The target is an SGNH hydrolase-type esterase domain-containing protein from Nitrobacteraceae.

Target sequence: MKAKVLLSLVLLCGNLAAPTARAGDAASPVPAACELPPYLLTSESQLPKVAEAIKAGKPLEILVIGSRSTTIPSSEGSSYPARMEAILKEKLPPSEVVHVSVEIQSKKTAEETASTFVKLMEAKTPTLVIWQTGTVDAIRSIDPDEFRGAVTDGVVALQKAGADVVLMNLQYSPRTETMISAQPFLDNMRVVAQEHDIPLFDRFAIMRQWNEQGQFDLFSPSRGPELAKQVHDCLGRALAQFVIDAAHLEPAQQQN

Starting minibinder sequence: MDEEFEKEFNDVYSKLKNSPDPSDDVIQDAIEIIKDPGYSEEMVEVLYELLQEVLERRKKKKKK

Folding the sequences together gives this model.
């Protein structure tokens, strides 16, 4: 009796070494460096055309209208648009066709970029436009009221062309914090987003959060190009989740 | 690879260093490099110092 129970306990103890195996096999969750407080990824504004396309199983065509900071040189696959596409494909049903394309407006102000939108939308019919802007305008000290007007005109043109719109704001860097007055441009993009009931992806606050919490050292990085890939991966992941949440956000109305 | 970062850096650095009055485009390119997490502190420091010299010369020239 005691010898048989002891043999069974030995086998159970051997199998119960699984807690040690579990601890050693820690699954890699979303990288800790990418974690954000939920309020940075929350929008009360919705993406109804994205939601309709997903619900209907229609292709999800996303156009990112960006700037120099949208892609990493010779590493487009590691850049946030490509990372967002990969994460969307992973999170959405396998039957959903997802395609992200990128239009770079290098060294262009919001006004110069917005002036291209009518022609650009004639050539493309995206479900969603993500418009990344404001860094050039801040560097060049464009009049903040003129900037607000240009962003308004661009948003209206994109909406009139039948797309959902997400605004994505300025790139944050602690290296340039005293060289550039970013706040008026950040404020105006939030005003435009609120006035036109569109989501704002706050890249500036997100990157500042990562730097201030020590998730990334954006002031004195020792790994330059590798750091850029990590930041872009986190941005792509955050942006994918932001789009999904804004498209699946249950409005206050009841659907019965 | 690092080749594209190094090429961009050398181009902007050369334009800042070799022009007595660099254009707004070159200054913008320099600031964008300084903001880019793809550049190490070591690479950025020399560009930052050169940019400060350029901006100081422009400030004196404009007499704001």
């Amino acid at each position: 009796m005691k010898a048989k129970v002891l043999l069974s306990l030995v086998l159970l103890c051997g199998n119960l070494a699984a807690p040690t195996a579990r601890a050693g096999d820690a699954a890699s969750p979303v990288p800790a460096a990418c974690e954000l407080p939920p309020y940075l990824l929350t929008s009360e504004s919705q993406l109804p055309k994205v939601a309709e396309a997903i619900k209907a199983g229609k292709p999800l065509e996303i156009l990112v209208i960006g700037s120099r900071s949208t892609t990493i040189p010779s590493s487009e696959g590691s850049s946030y648009p490509a990372r967002m596409e990969a994460i969307l494909k992973e999170k959405l049903p396998p039957s959903e066709v997802v395609h992200v394309s990128v239009e770079i407006q290098s060294k262009k102000t919001a006004e110069e970029t917005a002036s291209t939108f009518v022609k650009l939308m004639e050539a493309k019919t995206p479900t969603l436009v993500i418009w990344q802007t404001g860094t050039v305008d801040a560097i060049r000290s464009i009049d903040p009221d003129e900037f607000r007007g240009a962003v308004t005109d661009g948003v209206v043109a994109l909406q009139k062309a039948g797309a959902d719109v997400v605004l994505m704001n300025l790139q944050y860097s602690p290296r340039t914090e005293t060289m550039i007055s970013a706040q008026p441009f950040l404020d105006n993009m939030r005003v435009v987003a609120q006035e036109h009931d569109i989501p704002l992806f706050d890249r500036f606050a997100i990157m500042r959060q990562w730097n201030e919490q020590g998730q990334f050292d954006l002031f004195s990085p020792s790994r330059g190009p590798e750091l850029a890939k990590q930041v872009h991966d986190c941005l792509g992941r955050a942006l994918a989740q932001f789009v999904i949440d804004a498209a699946h956000l249950e409005p206050a109305q009841q659907q019965n | 690879m690092d080749e594209e970062f190094e090429k961009e850096f050398n181009d902007v650095y050369s334009k800042l260093k070799n022009s007595p009055d660099p254009s707004d485009d070159v200054i913008q390119d320099a600031i964008e490099i300084i903001k880019d997490p793809g550049y190490s502190e070591e690479m950025v420091e020399v560009l930052y110092e050169l940019l400060q010299e350029v901006l100081e010369r422009r400030k004196k020239k404009k007499k704001k």

All structures and outcomes here are predicted by a model, and none has been measured in an experiment.

Problem: What does D29Q+K35Y do to the starting binder?

Solution: Predicted binding is much weaker. Both residues lie in the binder's second helix. D29 forms a salt bridge with target K107, while K35 packs against target T135, Q171, S173 and T176 and hydrogen-bonds to T176 and the Q171 backbone. The replacements remove both charges, and the model cannot place the new design reliably, so neither can be singled out. The starting binder remains the parent, the best design so far and the one that receives the next replacements.

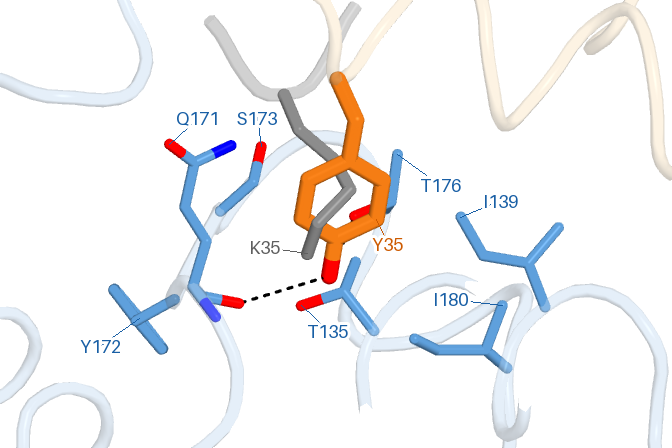
K35Y near target T135, Q171, S173 and T176, with the old side chain gray, the new one orange and target residues blue. Dashes in these pictures mark polar contacts in a single prediction; only those that persist from model to model count as bonds in the text.

Problem: How does E8A+G38V compare with the parent?

Solution: The result is a predicted loss. Alanine in the first helix gives up E8's salt bridge to target R68. In the binder's loop, G38 only grazes the target, whereas valine packs against target P225 and A228. Elsewhere, binder D25 switches from target R140 to K107, and binder F5 loses target I72. The added packing apparently does not make up for the other changes, and the parent stays.

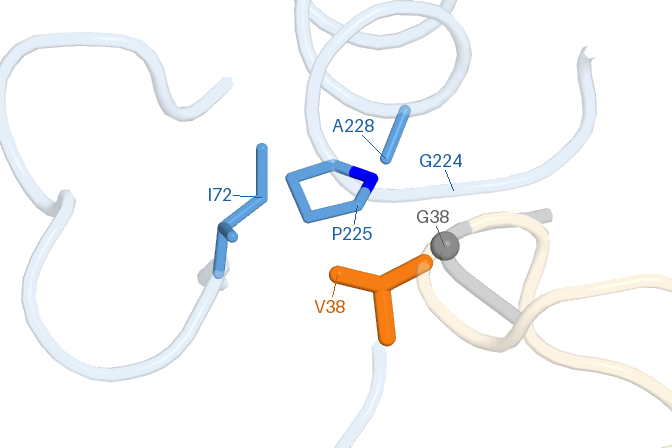
G38V beside target I72, G224, P225 and A228.

Problem: What follows from E32Q+L55K?

Solution: This design is far inferior by the score and is dropped. Binder E32, in the second helix, lies against target R68 and I139 and makes a backbone hydrogen bond with R68. L55, in the third helix, has no lasting target contact. Removing an acid beside an arginine could hurt, as could disturbing the binder's own fold, but no dependable pose emerges to distinguish these ideas.

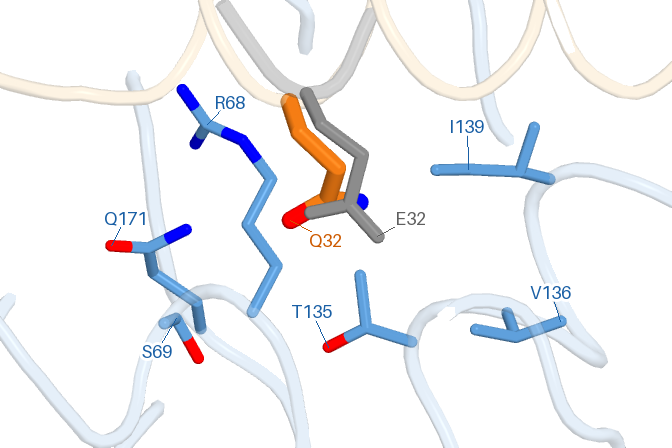
E32Q laid onto the parent's pose, near target R68, V136 and I139.

Problem: How does the binder respond to D24S+G38K?

Solution: A large predicted loss follows, with no reliable placement on the target. In the parent, D24 of the second helix just brushes target R140, and G38 brushes target G224, P225 and A228. Such light contacts do not explain the result. Valine and lysine at 38 both appear in losing designs, so the loop may prefer glycine, though neither is tested alone. The parent is kept.

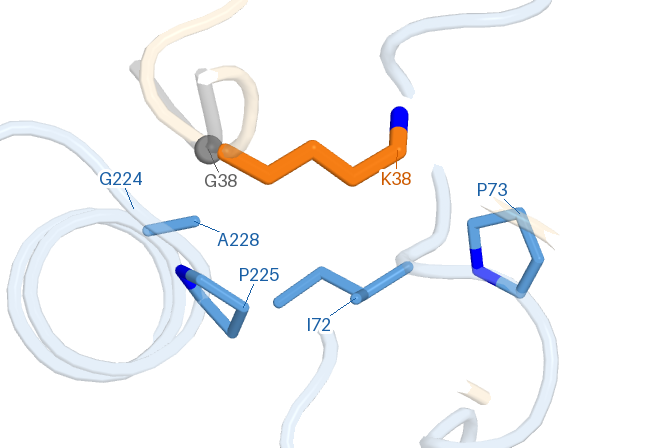
G38K near target I72, P73, G224, P225 and A228.

Problem: What is the effect of K35N+E41R?

Solution: Predicted binding is about the same. The shorter asparagine keeps target S173 and T176, including the hydrogen bond to T176, but no longer reaches T135 or Q171. In the binder's third helix, E41 hydrogen-bonds to target S220, whereas arginine bonds to the F219 backbone and packs along F219, S220 and P221. Losses and gains may offset each other, but lysine at 35 is evidently dispensable here. Neither replacement is adopted.

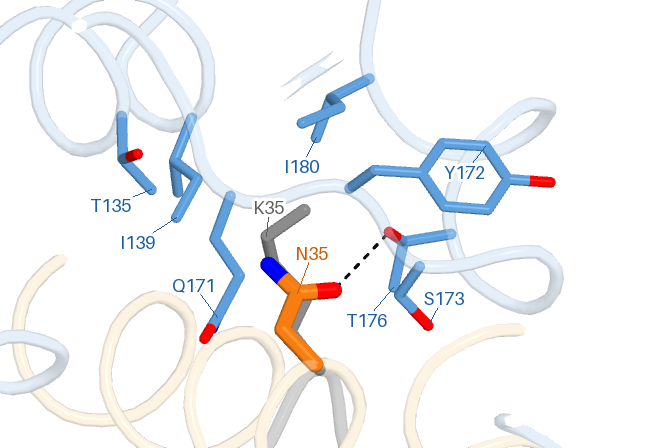
K35N among target T135, Q171, S173, T176 and their neighbors.

Problem: How does E4K+S40V fare?

Solution: Predicted binding is far weaker, and the parent stands. E4, in the binder's first helix, rests against target P73, and the loop residue S40 skims target R175, P221 and G224. A serine just before a helix often caps it, which valine cannot do. That is only a possibility, since the charge at 4 also reverses and the new pose is too uncertain to interpret.

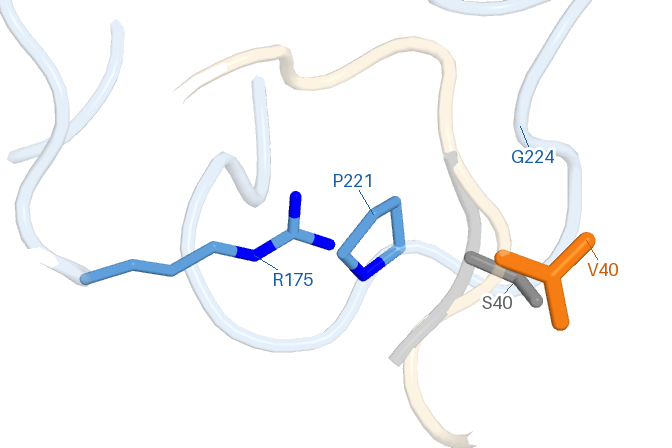
S40V laid onto the parent's pose, near target R175, P221 and G224.

Problem: What happens with K35Y+Y39F?

Solution: Predicted binding is stronger, and this design becomes the parent. Y35 loses lysine's hydrogen bonds but spreads across target T135, I139, Q171, Y172, S173, T176 and I180, a partly hydrophobic surface that plausibly suits a ring. In the binder's loop, position 39 loses its hydroxyl, and its backbone hydrogen bond moves from target R175 to R223. Binder I34 also gains a backbone bond to R223. Since K35Y fares badly alongside D29Q, its companion matters, and neither replacement earns the credit alone.

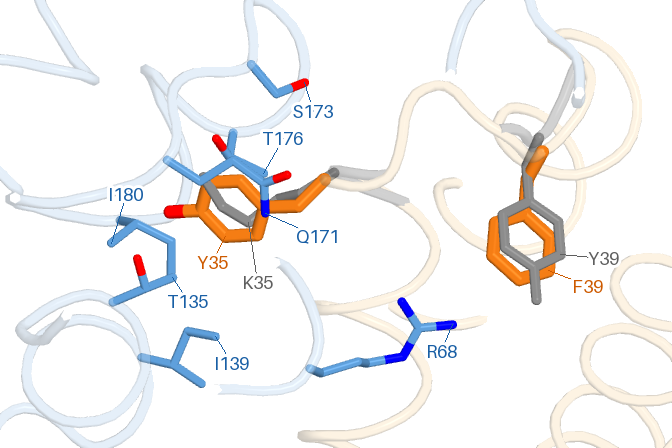
K35Y+Y39F with target R68, T135, I139, Q171, S173, T176 and I180.

Problem: What does P37S+E41H do to this parent?

Solution: It brings a large predicted loss and is discarded. In the parent, loop residue P37 packs against target L227 and A228 and shares a backbone hydrogen bond with G224, while binder E41 forms salt bridges with target R175 and R223. Neither S37 nor H41 holds a lasting contact. Serine lacks proline's rigid, nonpolar ring and histidine lacks the negative charge, so two anchors seem to go at once.

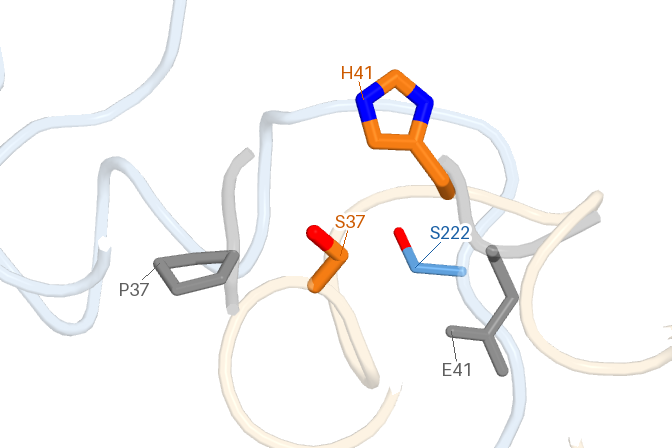
P37S+E41H near target S222, with the old binder laid onto the new pose.

Problem: How does Q28I+Y35Q compare?

Solution: The pair gives a predicted gain and is carried forward. In the second helix, I28 keeps glutamine's contacts with target K107, V136 and I139 and adds R140. A branched hydrocarbon should suit the two hydrophobic residues and the aliphatic stems of the basic ones. Q35 covers less than tyrosine, touching target S173 and T176, but restores a hydrogen bond to T176. Binder P37 also reaches target V231. The replacements' shares are unknown, but broad packing at 35 is clearly not required for the gain.

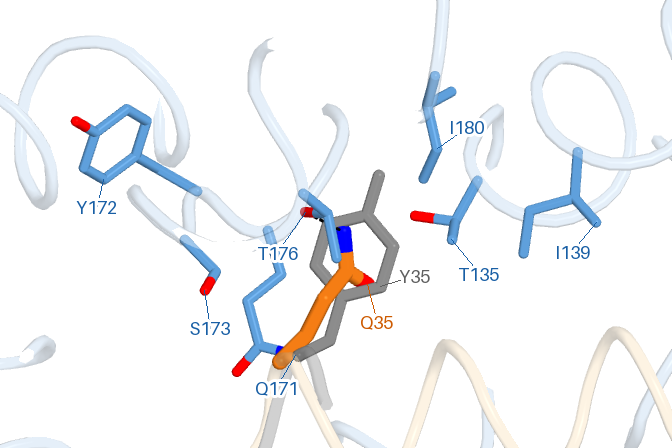
Y35Q near target T135, I139, S173, T176 and I180.

Problem: What comes of S40W+L51W?

Solution: By the score it is far inferior, so the parent stays. W40 hardly meets the target, trading serine's glancing contact with R223 for one with S222. In the third helix, W51 extends leucine's contact with target M179 to T176 and I180. However, binder F5 loses target I72 and P225, and binder I28 loses target I139. The bulky rings may shift the binder, sacrificing established packing for a local addition.

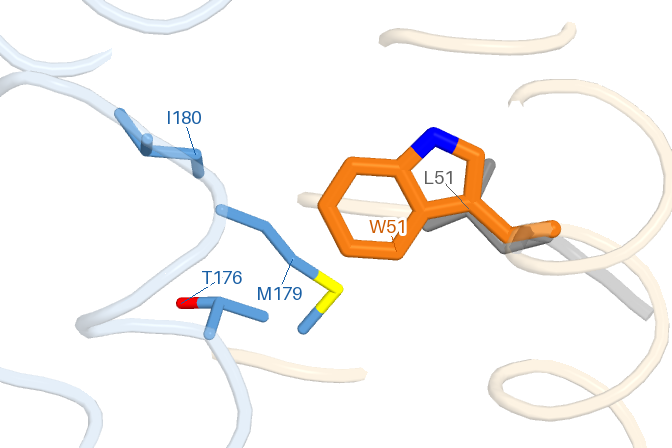
L51W beside target T176, M179 and I180.

Problem: What is the outcome of F5Y+E32D?

Solution: Predicted binding is essentially unchanged. In the binder's first helix, Y5 retains phenylalanine's packing on target P73 and P225 but loses I72. D32 lies against target R68, as E32 does. Keeping a ring by the prolines and an acid by the arginine probably preserves what matters. The parent is retained.

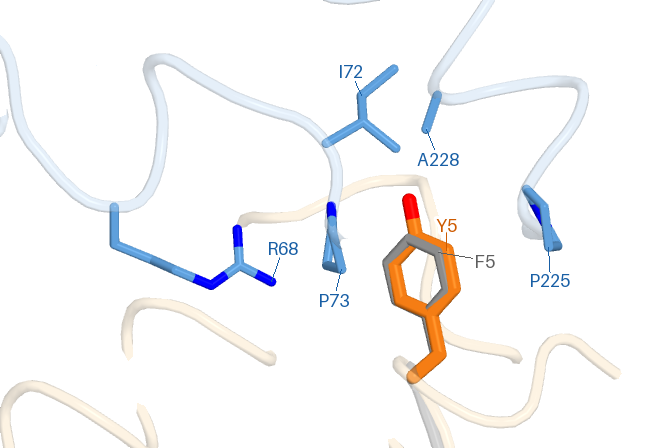
F5Y near target R68, I72, P73, P225 and A228.

Problem: How does E8W+Q35S turn out?

Solution: Predicted binding is weaker. W8 packs on target R68 and P73 in place of glutamate's salt bridge, and binder D36 loses its own bridge to R68. S35 still hydrogen-bonds to target T176 but gives up glutamine's packing on S173 and T176. Poorer charge pairing, a side chain too small at 35, or both could be responsible. Neither replacement is kept.

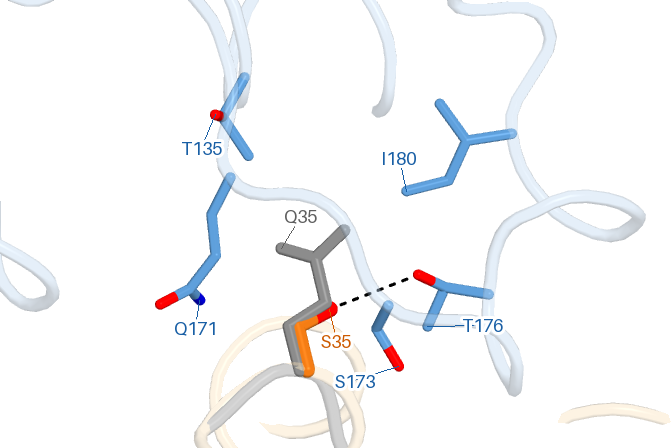
Q35S near target T135, Q171, S173, T176 and I180.

Problem: What does I28D+F39Y change?

Solution: The predicted loss is large, and the design is set aside. D28 gains a salt bridge to target R140 but abandons K107, V136 and I139, suggesting that a short acid fits this greasy patch poorly. Y39 hydrogen-bonds to target R68, and its backbone bond returns from R223 to R175. Binder I34 and D36 also lose their backbone bonds to R223, and P37 loses its bond to target G224. This reverses the earlier switch seen with Y39F and hints that position 39 influences how the loop sits.

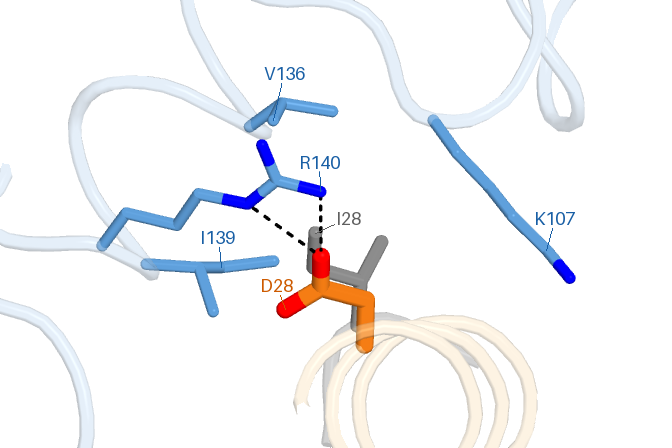
I28D with target K107, V136, I139 and R140.

Problem: What is the effect of D2P+E8R?

Solution: The design is level with the parent by the score and does not displace it. Proline removes only D2's faint contact with target P225. R8 packs against target R68, putting like charges together, and the bridges from binder E8 and D36 to R68 disappear. Binder D29 forms a new one, which may compensate. The E8 bridge is therefore not indispensable, and its absence alone may not explain the losses involving E8A and E8W.

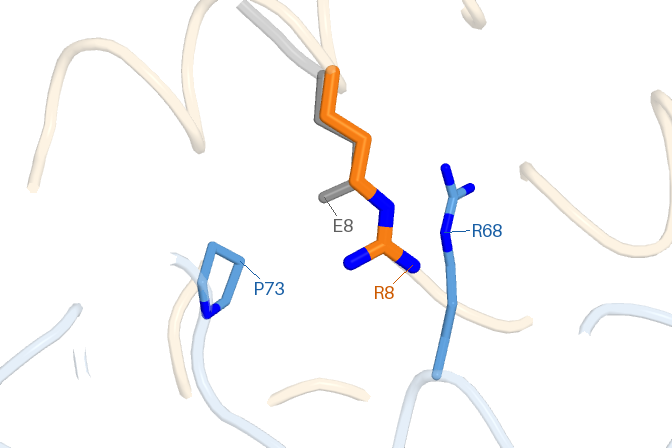
E8R beside target R68 and P73.

Problem: How does E32D+E45D perform?

Solution: Predicted binding holds roughly steady. Both binder acids shorten by one carbon, yet D32 still touches target R68, and D45, in the third helix, keeps the salt bridge to target R175. These long, flexible arginines can probably accommodate either length. The parent continues unchanged.

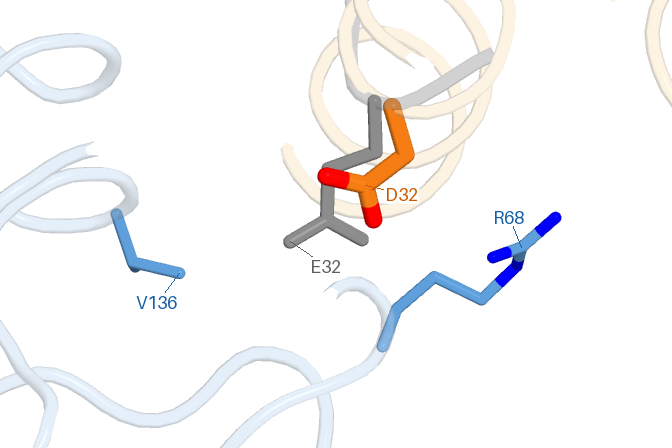
E32D near target R68 and V136.

Problem: What results from D2N+D25E?

Solution: There is no clear predicted gain or loss. Near the binder's N-terminus, N2 grazes target P225 just as D2 does. In the second helix, E25 packs against target K107 like D25. The preserved contacts fit the even result, and the parent stays.

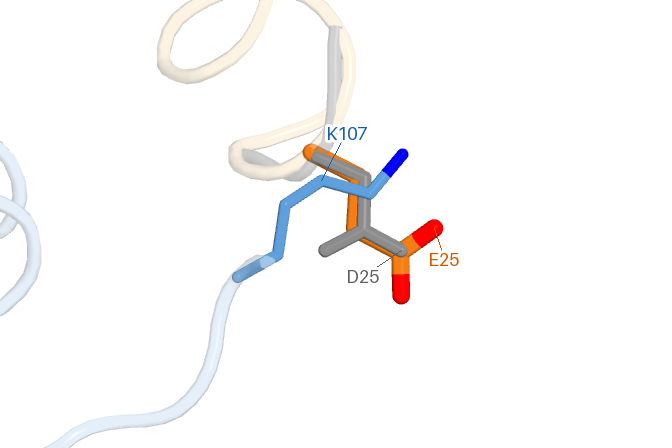
D25E beside target K107.

The best design overall is the one produced by Q28I+Y35Q. It differs from the start by Q28I+K35Q+Y39F, has a confidently modelled interface, and is predicted to bind much more strongly.

Final sequence: MDEEFEKEFNDVYSKLKNSPDPSDDVIIDAIEIIQDPGFSEEMVEVLYELLQEVLERRKKKKKK

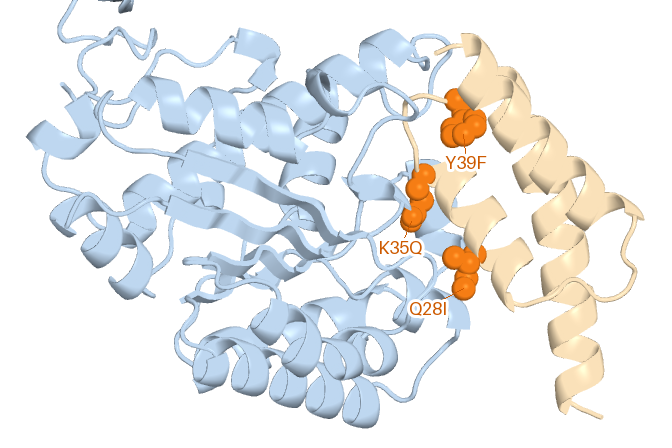
The final complex, with the target pale blue, the binder pale orange and side chains that differ from the start as orange spheres.

The predictions favor a binder with hydrophobic contacts flanked by acids. On the binder, they favor isoleucine at 28 against target V136 and I139, an aromatic ring at 5 against target P73 and P225, and Y48 and L51 against target M179. Position 35 accepts several side chains, with the best design using glutamine to pack on and hydrogen-bond to target T176. In the loop, the preferred arrangement has P37 against target L227 and A228, glycine at 38, and phenylalanine at 39 with its backbone bonded to target R223.

Binder acids face the target's basic residues: D29 meets K107, E8, E32 and D36 surround R68, and E41 and E45 meet R175. Acid length appears flexible at 25, 32 and 45, and some charge pairs can be exchanged for others.

The predictions argue against aspartate at 28, larger residues at 38 or 40, tryptophan at 51, and neutralizing D29 or E32. They also disfavor losing the P37 and E41 contacts together. Because every replacement is tested with a partner, these cautions apply most firmly to the combinations tried.